# Reshaping a nanobody against a bacterial sigma-70 factor

A lone tryptophan, with its broad, flat ring, was the most distinctive residue of a helical site on the target, a bacterial RNA polymerase sigma-70 factor (possibly just one domain of it). The binder was a nanobody of 125 residues. All structures and outcomes here came from computer prediction, and none from an experiment.

Target sequence: MNKQITFIDIVKRHRGILYKVITMYCTNDDDKKDLEQEILIQIWKSLSSYNDSYAITTWLYRISMNVAISHYRKTFKKKVTLYD

Starting nanobody: QVQLVESGGGSVQAGGSLRLSCAASGQNIENYAMGWFRQAPGKEREGVAALLTFIGTPYYADSVKGRFTVSLDNAKNTVYLQMNSLKPEDTALYYCAANGKLFVKYLKSEEYDYWGQGTQVTVSA

Folding the sequences together gives this model.
């Protein structure tokens, strides 16, 4: 089993979930690309822990949301610092 | 394993447009990051645009943002570079490249394993 082929296939088939979450938390194109990469890295790291007993789409949504919320907190904190 | 052939280069006046094509064979480019690079005489090869094909995310050098657009036609296994508002400083030999690695800097030429022969773009004042 090639992990990279599996990863690419999952992401290609379900990228709409990632886009939906990204657009919820980002409006700037560069920030969207940063968040996208963070989500992709976390999916890659978590791939071996996926449990086939639940839907892949639910799993992807949870990872994407957890990453996006964390990214939003960092981005907001940085902006507040800049205005102080 | 992937062969890349560029086309669509030529001469154009400043302000004009050209569309470059990179036809791939041997492998499905949906599994690659596809990059466009250029090299002017006496300069180092520089990244221009890239497309992370499996998710559709484009990357652009600052010098071409808003003027160039990278896109994919899966059916033709072909990547395009639409170049608008061309300037004389865009004159260069343009190369298409493919990269099968994850989580790399997509505008860095050292990350790319497969290269085309290049197509010349000349922009006159």
């Amino acid at each position: 089993m090639n992990k990279q082929i599996t990863f690419i296939d999952i992401v290609k088939r379900h990228r709409g979930i990632l886009y939906k979450v990204i657009t919820m938390y980002c409006t700037n194109d560069d920030d969207k690309k940063d968040l996208e990469q963070e989500i992709l890295i976390q999916i890659w790291k978590s791939l071996s822990s996926y449990n086939d007993s639940y839907a892949i789409t639910t799993w992807l949504y949870r990872i994407s949301m957890n990453v996006a919320i964390s990214h939003y907190r960092k981005t907001f904190k940085k902006k507040v610092t800049l205005y102080d | 394993q992937v062969q890349l052939v560029e086309s669509g280069g030529g001469s154009v006046q400043a302000g004009g447009s050209l569309r470059l094509s990179c036809a791939a064979s041997g492998q499905n480019i949906e599994n690659y990051a596809m990059g466009w690079f250029r090299q002017a005489p006496g300069k180092e090869r520089e990244g221009v645009a890239a497309l992370l094909t499996f998710i559709g995310t484009p990357y652009y050098a600052d010098s071409v943002k808003g003027r160039f657009t990278v896109s994919l036609d899966n059916a033709k296994n072909t990547v395009y570079l639409q170049m608008n508002s061309l300037k004389p400083e865009d004159t260069a030999l343009y190369y298409c490249a493919a990269n099968g690695k994850l989580f790399v800097k997509y505008l860095k030429s050292e990350e790319y394993d497969y290269w085309g022969q290049g197509t010349q773009v000349t922009v006159s004042a």

Positions were numbered sequentially along each chain, without an antibody numbering scheme.

In the starting model, the binder's CDR3 residues L102 and F103 lay against that tryptophan, the target's W44. From CDR2, F54 and I55 covered a neighbouring, largely hydrophobic surface, while T57, P58 and Y59 met the target's polar K33, E36 and Q37. In CDR1, E30 paired with the target's K12. Each round made its replacements in the running best and was judged against it.

## Round 1: positions 55 and 58

Changing I to Y at position 55 and P to D at position 58, both in CDR2, made predicted affinity fall sharply. I55 had nestled against the target's V11, Y19, E36 and L40, with a backbone hydrogen bond to Y19, and the backbone of P58 had bonded to K33. The variant could not be placed reliably. A rigid ring may have crowded the site, or aspartate may have unsettled the loop, but the effects could not be separated.

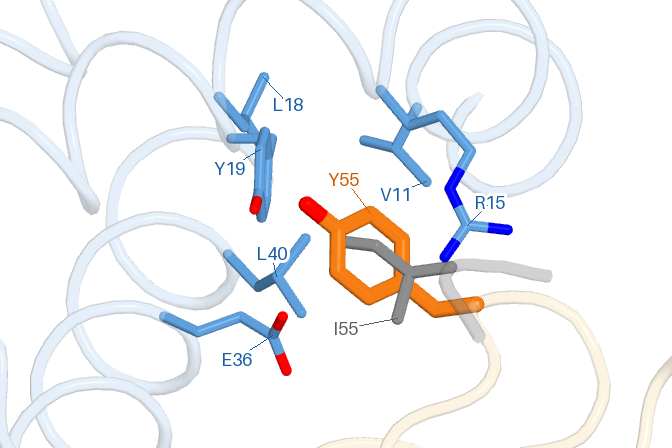
I to Y at position 55, with the old side chain gray, the new one orange and the target's V11, R15, L18, Y19, E36 and L40 blue. These views use one predicted model apiece and draw its polar contacts as dashes; the text goes by what most predictions agree on, which may be fewer bonds.

## Round 2: position 57

For T to Y at position 57, the predicted effect was strongly negative. This CDR2 threonine had rested on the target's K33 and E36 and formed a hydrogen bond to E36. With tyrosine, no dependable binding mode emerged. Both residues carry a hydroxyl, but tyrosine holds it much farther out, probably too far to keep that bond.

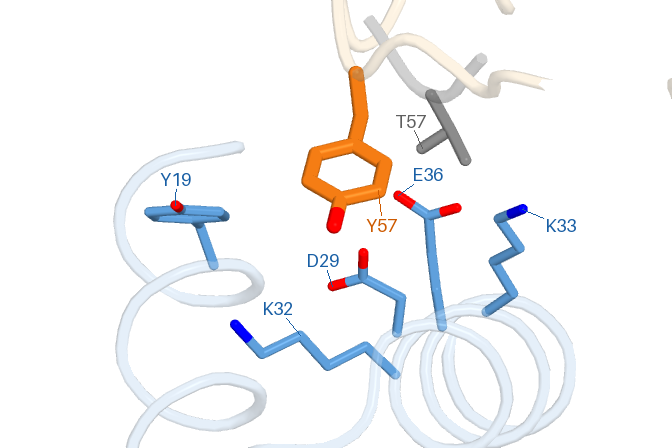
T to Y at position 57, near the target's Y19, K32, K33 and E36.

## Round 3: position 52

With L to E at position 52, computed binding went down steeply. The CDR2 leucine had only grazed the target's Q37 and L40, yet the variant lacked a convincing placement. Leucine may have supported the loop from a sheltered position, where a charge would be costly.

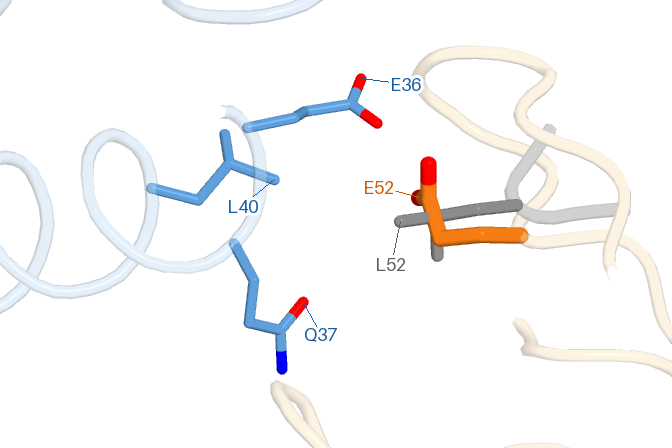
L to E at position 52, beside the target's E36, Q37 and L40.

## Round 4: position 52

The replacement of L to F at position 52 was predicted to bind far worse. Phenylalanine preserved the hydrophobic character next to the target's Q37 and L40, but the complex again became uncertain. Since both a charged and an aromatic residue fared poorly, leucine's particular size and shape probably mattered.

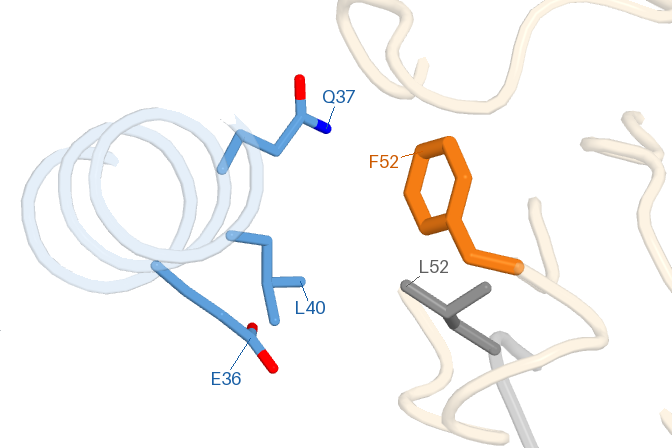
L to F at position 52, beside the target's E36, Q37 and L40.

## Round 5: position 54

After F to W at position 54, predicted affinity fell a long way. F54, in CDR2, had packed against the target's F7, I8, V11 and K12, while its backbone hydrogen-bonded to R15. Tryptophan left no trustworthy arrangement to inspect. Its double ring may have been too large for a space that suited a single one.

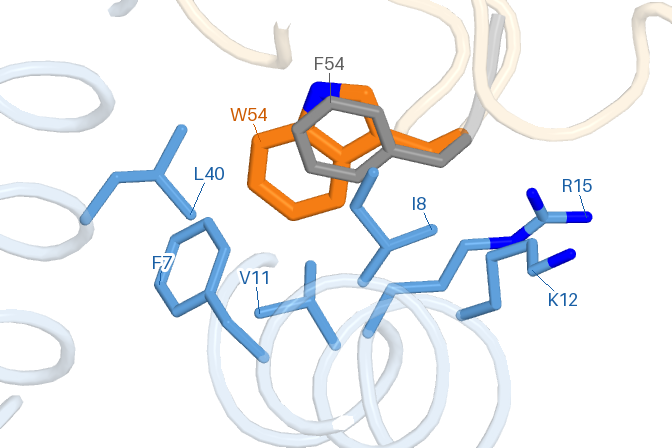
F to W at position 54, overlaid on the earlier pose among the target's F7, I8, V11, K12, R15 and L40.

## Round 6: position 30

Swapping E to F at position 30, in CDR1, had a large negative predicted effect. The glutamate had formed a salt bridge with the target's K12, which an uncharged ring cannot do, and the variant found no clear position on the target. With the target's R15 also nearby, this positive patch likely favored an acidic partner.

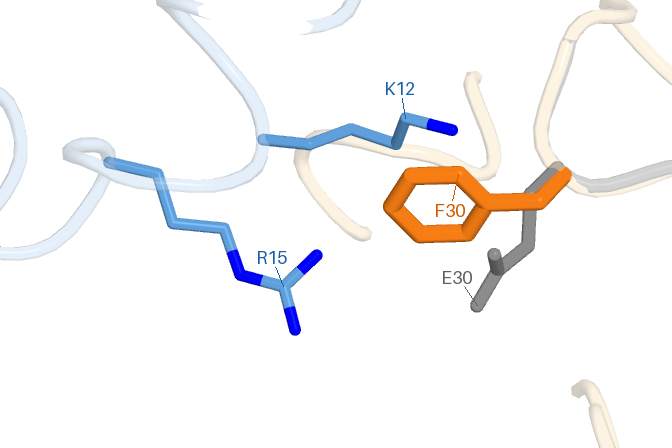
E to F at position 30, overlaid on the earlier pose near the target's K12 and R15.

## Round 7: positions 56 and 103

Together, G to K at position 56 and F to L at position 103 sent computed binding far down. G56, in CDR2, had just brushed the target's Y19, whereas F103, in CDR3, had sat against F7, L40, I41 and W44. The new interface could not be modelled with confidence. Lysine may have strained a turn that needed glycine, or leucine may have underfilled the hydrophobic patch.

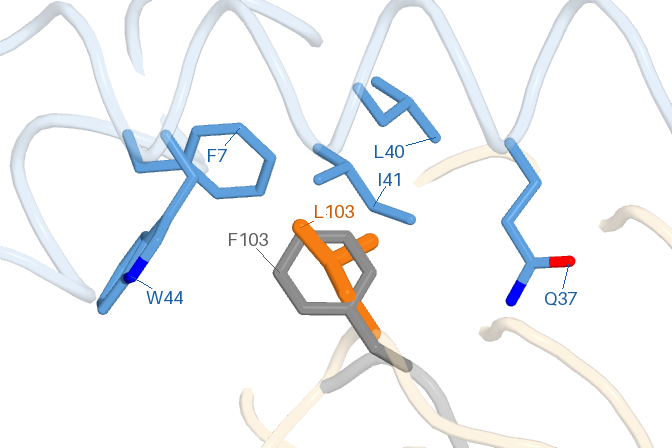
F to L at position 103, among the target's F7, Q37, L40, I41 and W44.

## Round 8: position 103

On its own, F to T at position 103 was predicted to bind much worse, and no reliable complex formed in the model. Small, polar threonine probably could not cover the target's F7, L40, I41 and W44 as the ring had. As a single replacement, it tied the loss directly to position 103.

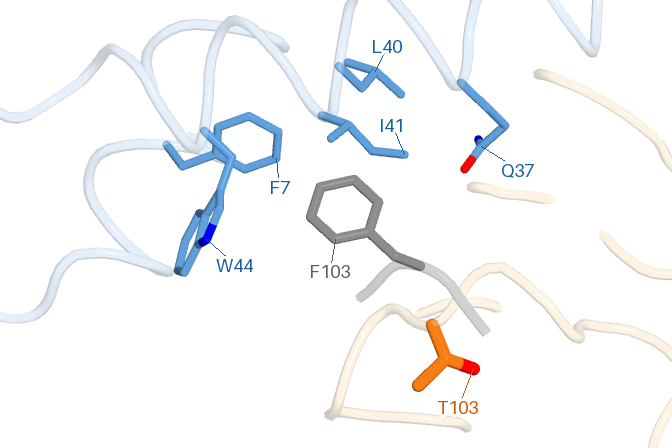
F to T at position 103, overlaid on the earlier pose with the target's F7, Q37, L40, I41 and W44.

## Round 9: positions 100 and 106

Predicted affinity fell with G to P at position 100 and Y to P at position 106, both in CDR3. P100 kept the backbone hydrogen bond to the target's Q4, but P106 gave up the tyrosine's faint contact with Q37.

Elsewhere, the binder's framework residue K65 gained a salt bridge to the target's D30, and L102 reached the target's I8. However, the binder's E30 and F54 both lost the target's K12, and I55 lost V11. The prolines may have shifted how the nanobody sat, costing more than they gained.

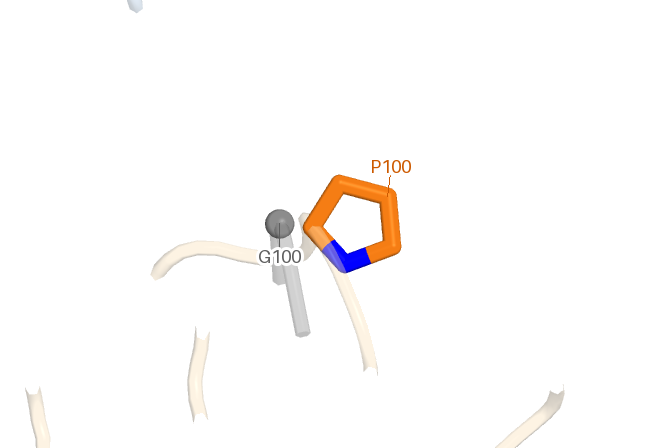
G to P at position 100, with no target residue near enough to be drawn.

## Round 10: position 106

Computed binding went down heavily for Y to D at position 106, and the nanobody's placement became doubtful. The tyrosine's marginal contact with the target's Q37 did not explain so large a loss. Its ring may instead have helped hold CDR3 in shape.

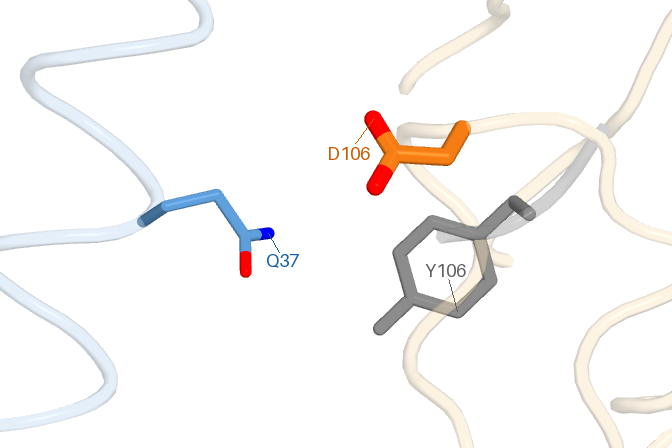
Y to D at position 106, overlaid on the earlier pose beside the target's Q37.

## Round 11: positions 31 and 103

The combination of N to T at position 31 and F to L at position 103 had a strongly negative predicted effect. N31, in CDR1, had only skimmed the target's I8, and the variant gave no credible complex. Losing the F103 ring beside the target's W44 was the likelier cause, as in round 7, although leucine was never tested alone.

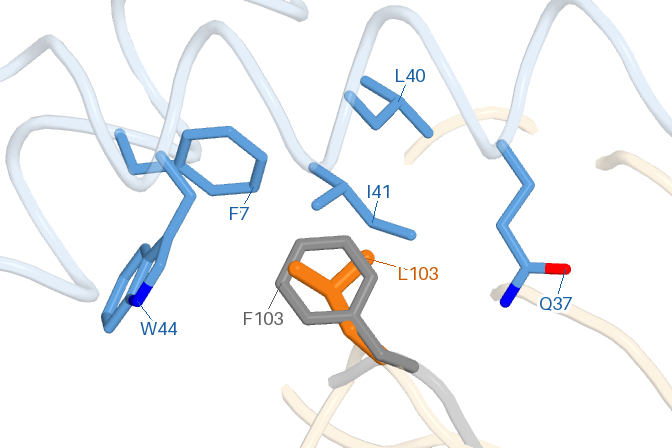
F to L at position 103, shown with the target's F7, Q37, L40, I41 and W44.

## Round 12: positions 103 and 111

A variant with F to P at position 103 and E to P at position 111 was predicted to bind far worse. E111, in CDR3, had made no lasting contact with the target, while F103 had covered the hydrophobic patch. The model settled on no firm arrangement. Removing the ring may have been enough, though either proline could also have distorted the loop.

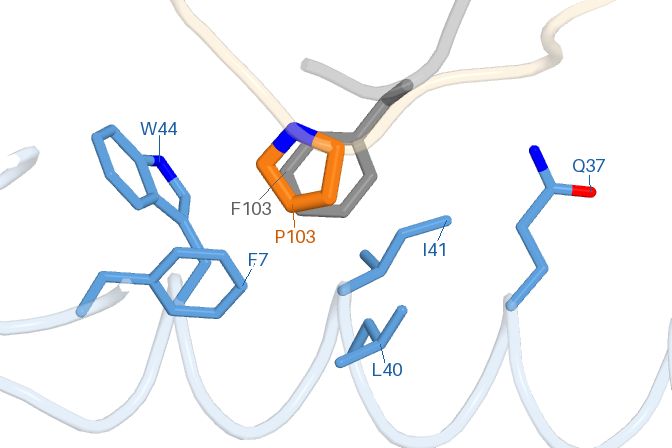
F to P at position 103, facing the target's F7, Q37, L40, I41 and W44.

## Round 13: position 106

With Y to V at position 106, predicted affinity fell sharply. Uncharged valine, like aspartate, left the binding mode unresolved, so charge alone could not account for round 10. Every variant lacking this tyrosine fared worse, which suggested a role beyond its light contact with the target's Q37. The contacts did not reveal why the proline variant had suffered less.

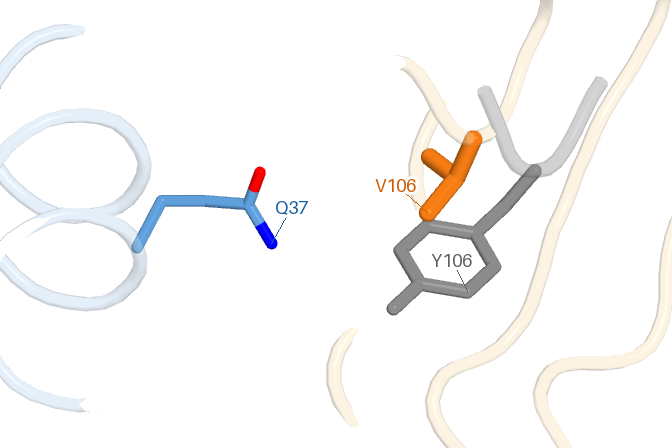
Y to V at position 106, next to the target's Q37.

## Round 14: positions 58 and 100

For P to V at position 58 and G to R at position 100, the predicted effect was positive. Both were carried forward, displacing the starting design as the running best. V58 kept the backbone hydrogen bond to the target's K33, and R100 kept the one to Q4. Such bonds can survive a change of side chain.

The binder's K65 also gained a salt bridge to the target's D30, this time without the losses of round 9. A small adjustment in seating may have allowed it, but neither replacement could be credited separately.

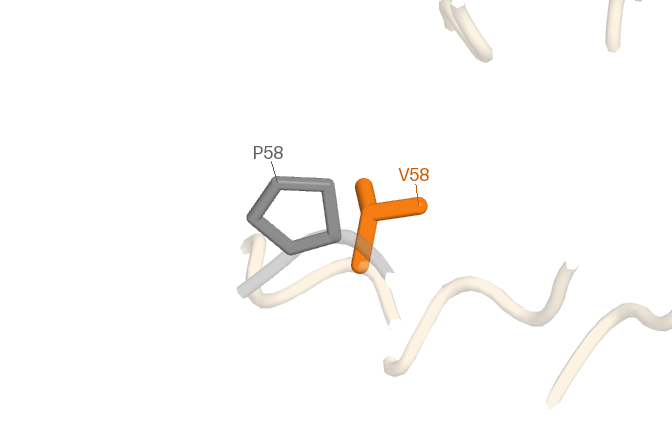
P to V at position 58, with no target residue near enough to be drawn.

## Round 15: position 55

Computed binding went up with I to M at position 55, and this variant became the running best. Isoleucine had by then been touching the target's V11, R15, Y19, E36 and L40. Methionine kept these contacts and the backbone hydrogen bond to Y19, and added L18. Its long, flexible chain probably reached farther into the site without the bulk of the tyrosine in round 1.

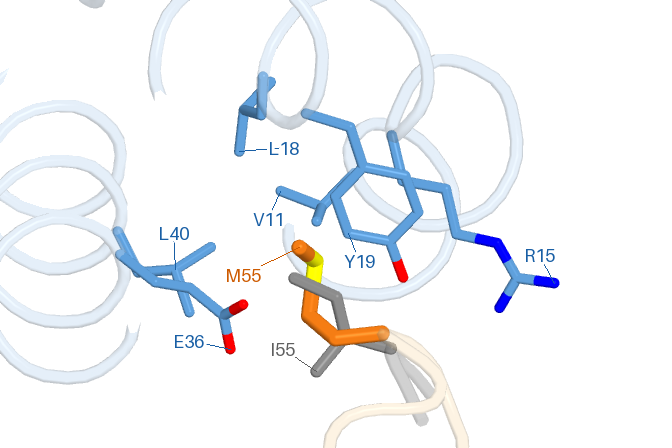
I to M at position 55, among the target's V11, R15, L18, Y19, E36 and L40.

## Round 16: positions 54 and 57

Introducing F to V at position 54 and T to N at position 57 made predicted affinity fall steeply, so neither was kept. F54 had been lying against the target's F7, I8, V11, K12 and L40, and T57 had still bonded to E36. No dependable complex remained. Valine may have left a hollow, or asparagine may have missed the threonine's hydrogen-bond geometry.

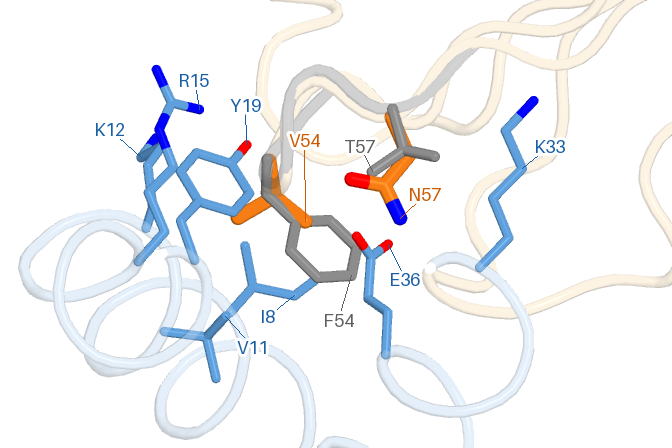
F to V at position 54 and T to N at position 57, overlaid on the earlier pose with the target's I8, V11, K12, K33 and E36.

## What the predictions favored

The best design came from round 15 and carried M55, V58 and R100. It was predicted to bind far better than the start, although its modelled interface was only moderately confident.

Final nanobody: QVQLVESGGGSVQAGGSLRLSCAASGQNIENYAMGWFRQAPGKEREGVAALLTFMGTVYYADSVKGRFTVSLDNAKNTVYLQMNSLKPEDTALYYCAANRKLFVKYLKSEEYDYWGQGTQVTVSA

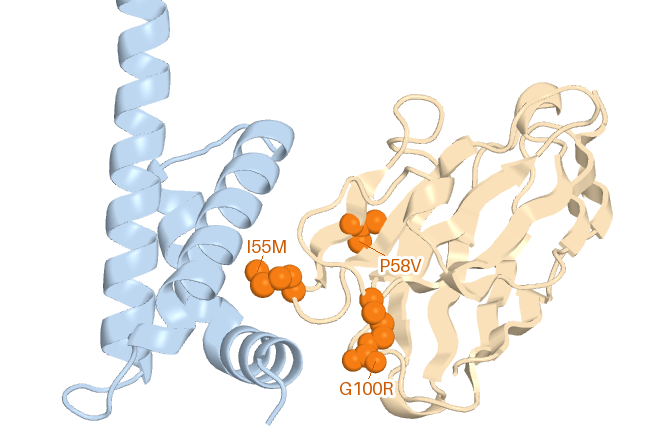
The final complex, with the target pale blue, the binder pale orange and the side chains that differ from the start as orange spheres.

The predictions favored a well-fitted hydrophobic centre on the binder: phenylalanine at 54 against the target's F7, I8 and V11, flexible methionine at 55 reaching L18, and phenylalanine at 103, with L102 beside it, against W44. Around this centre, they favored an acid at 30 for the target's K12, a compact hydroxyl at 57 for E36, and a basic residue at 65 for D30. Y59, which bonded to the target's Q37, was never varied, nor were L102 and K65. Positions 58 and 100 bonded through their backbones and accepted valine and arginine as a pair.

The changes to avoid, by these predictions, were larger rings at 54 or 57, smaller side chains at 103, and loss of the acid at 30. L52 and Y106 were also best left alone, despite their slight contact with the target.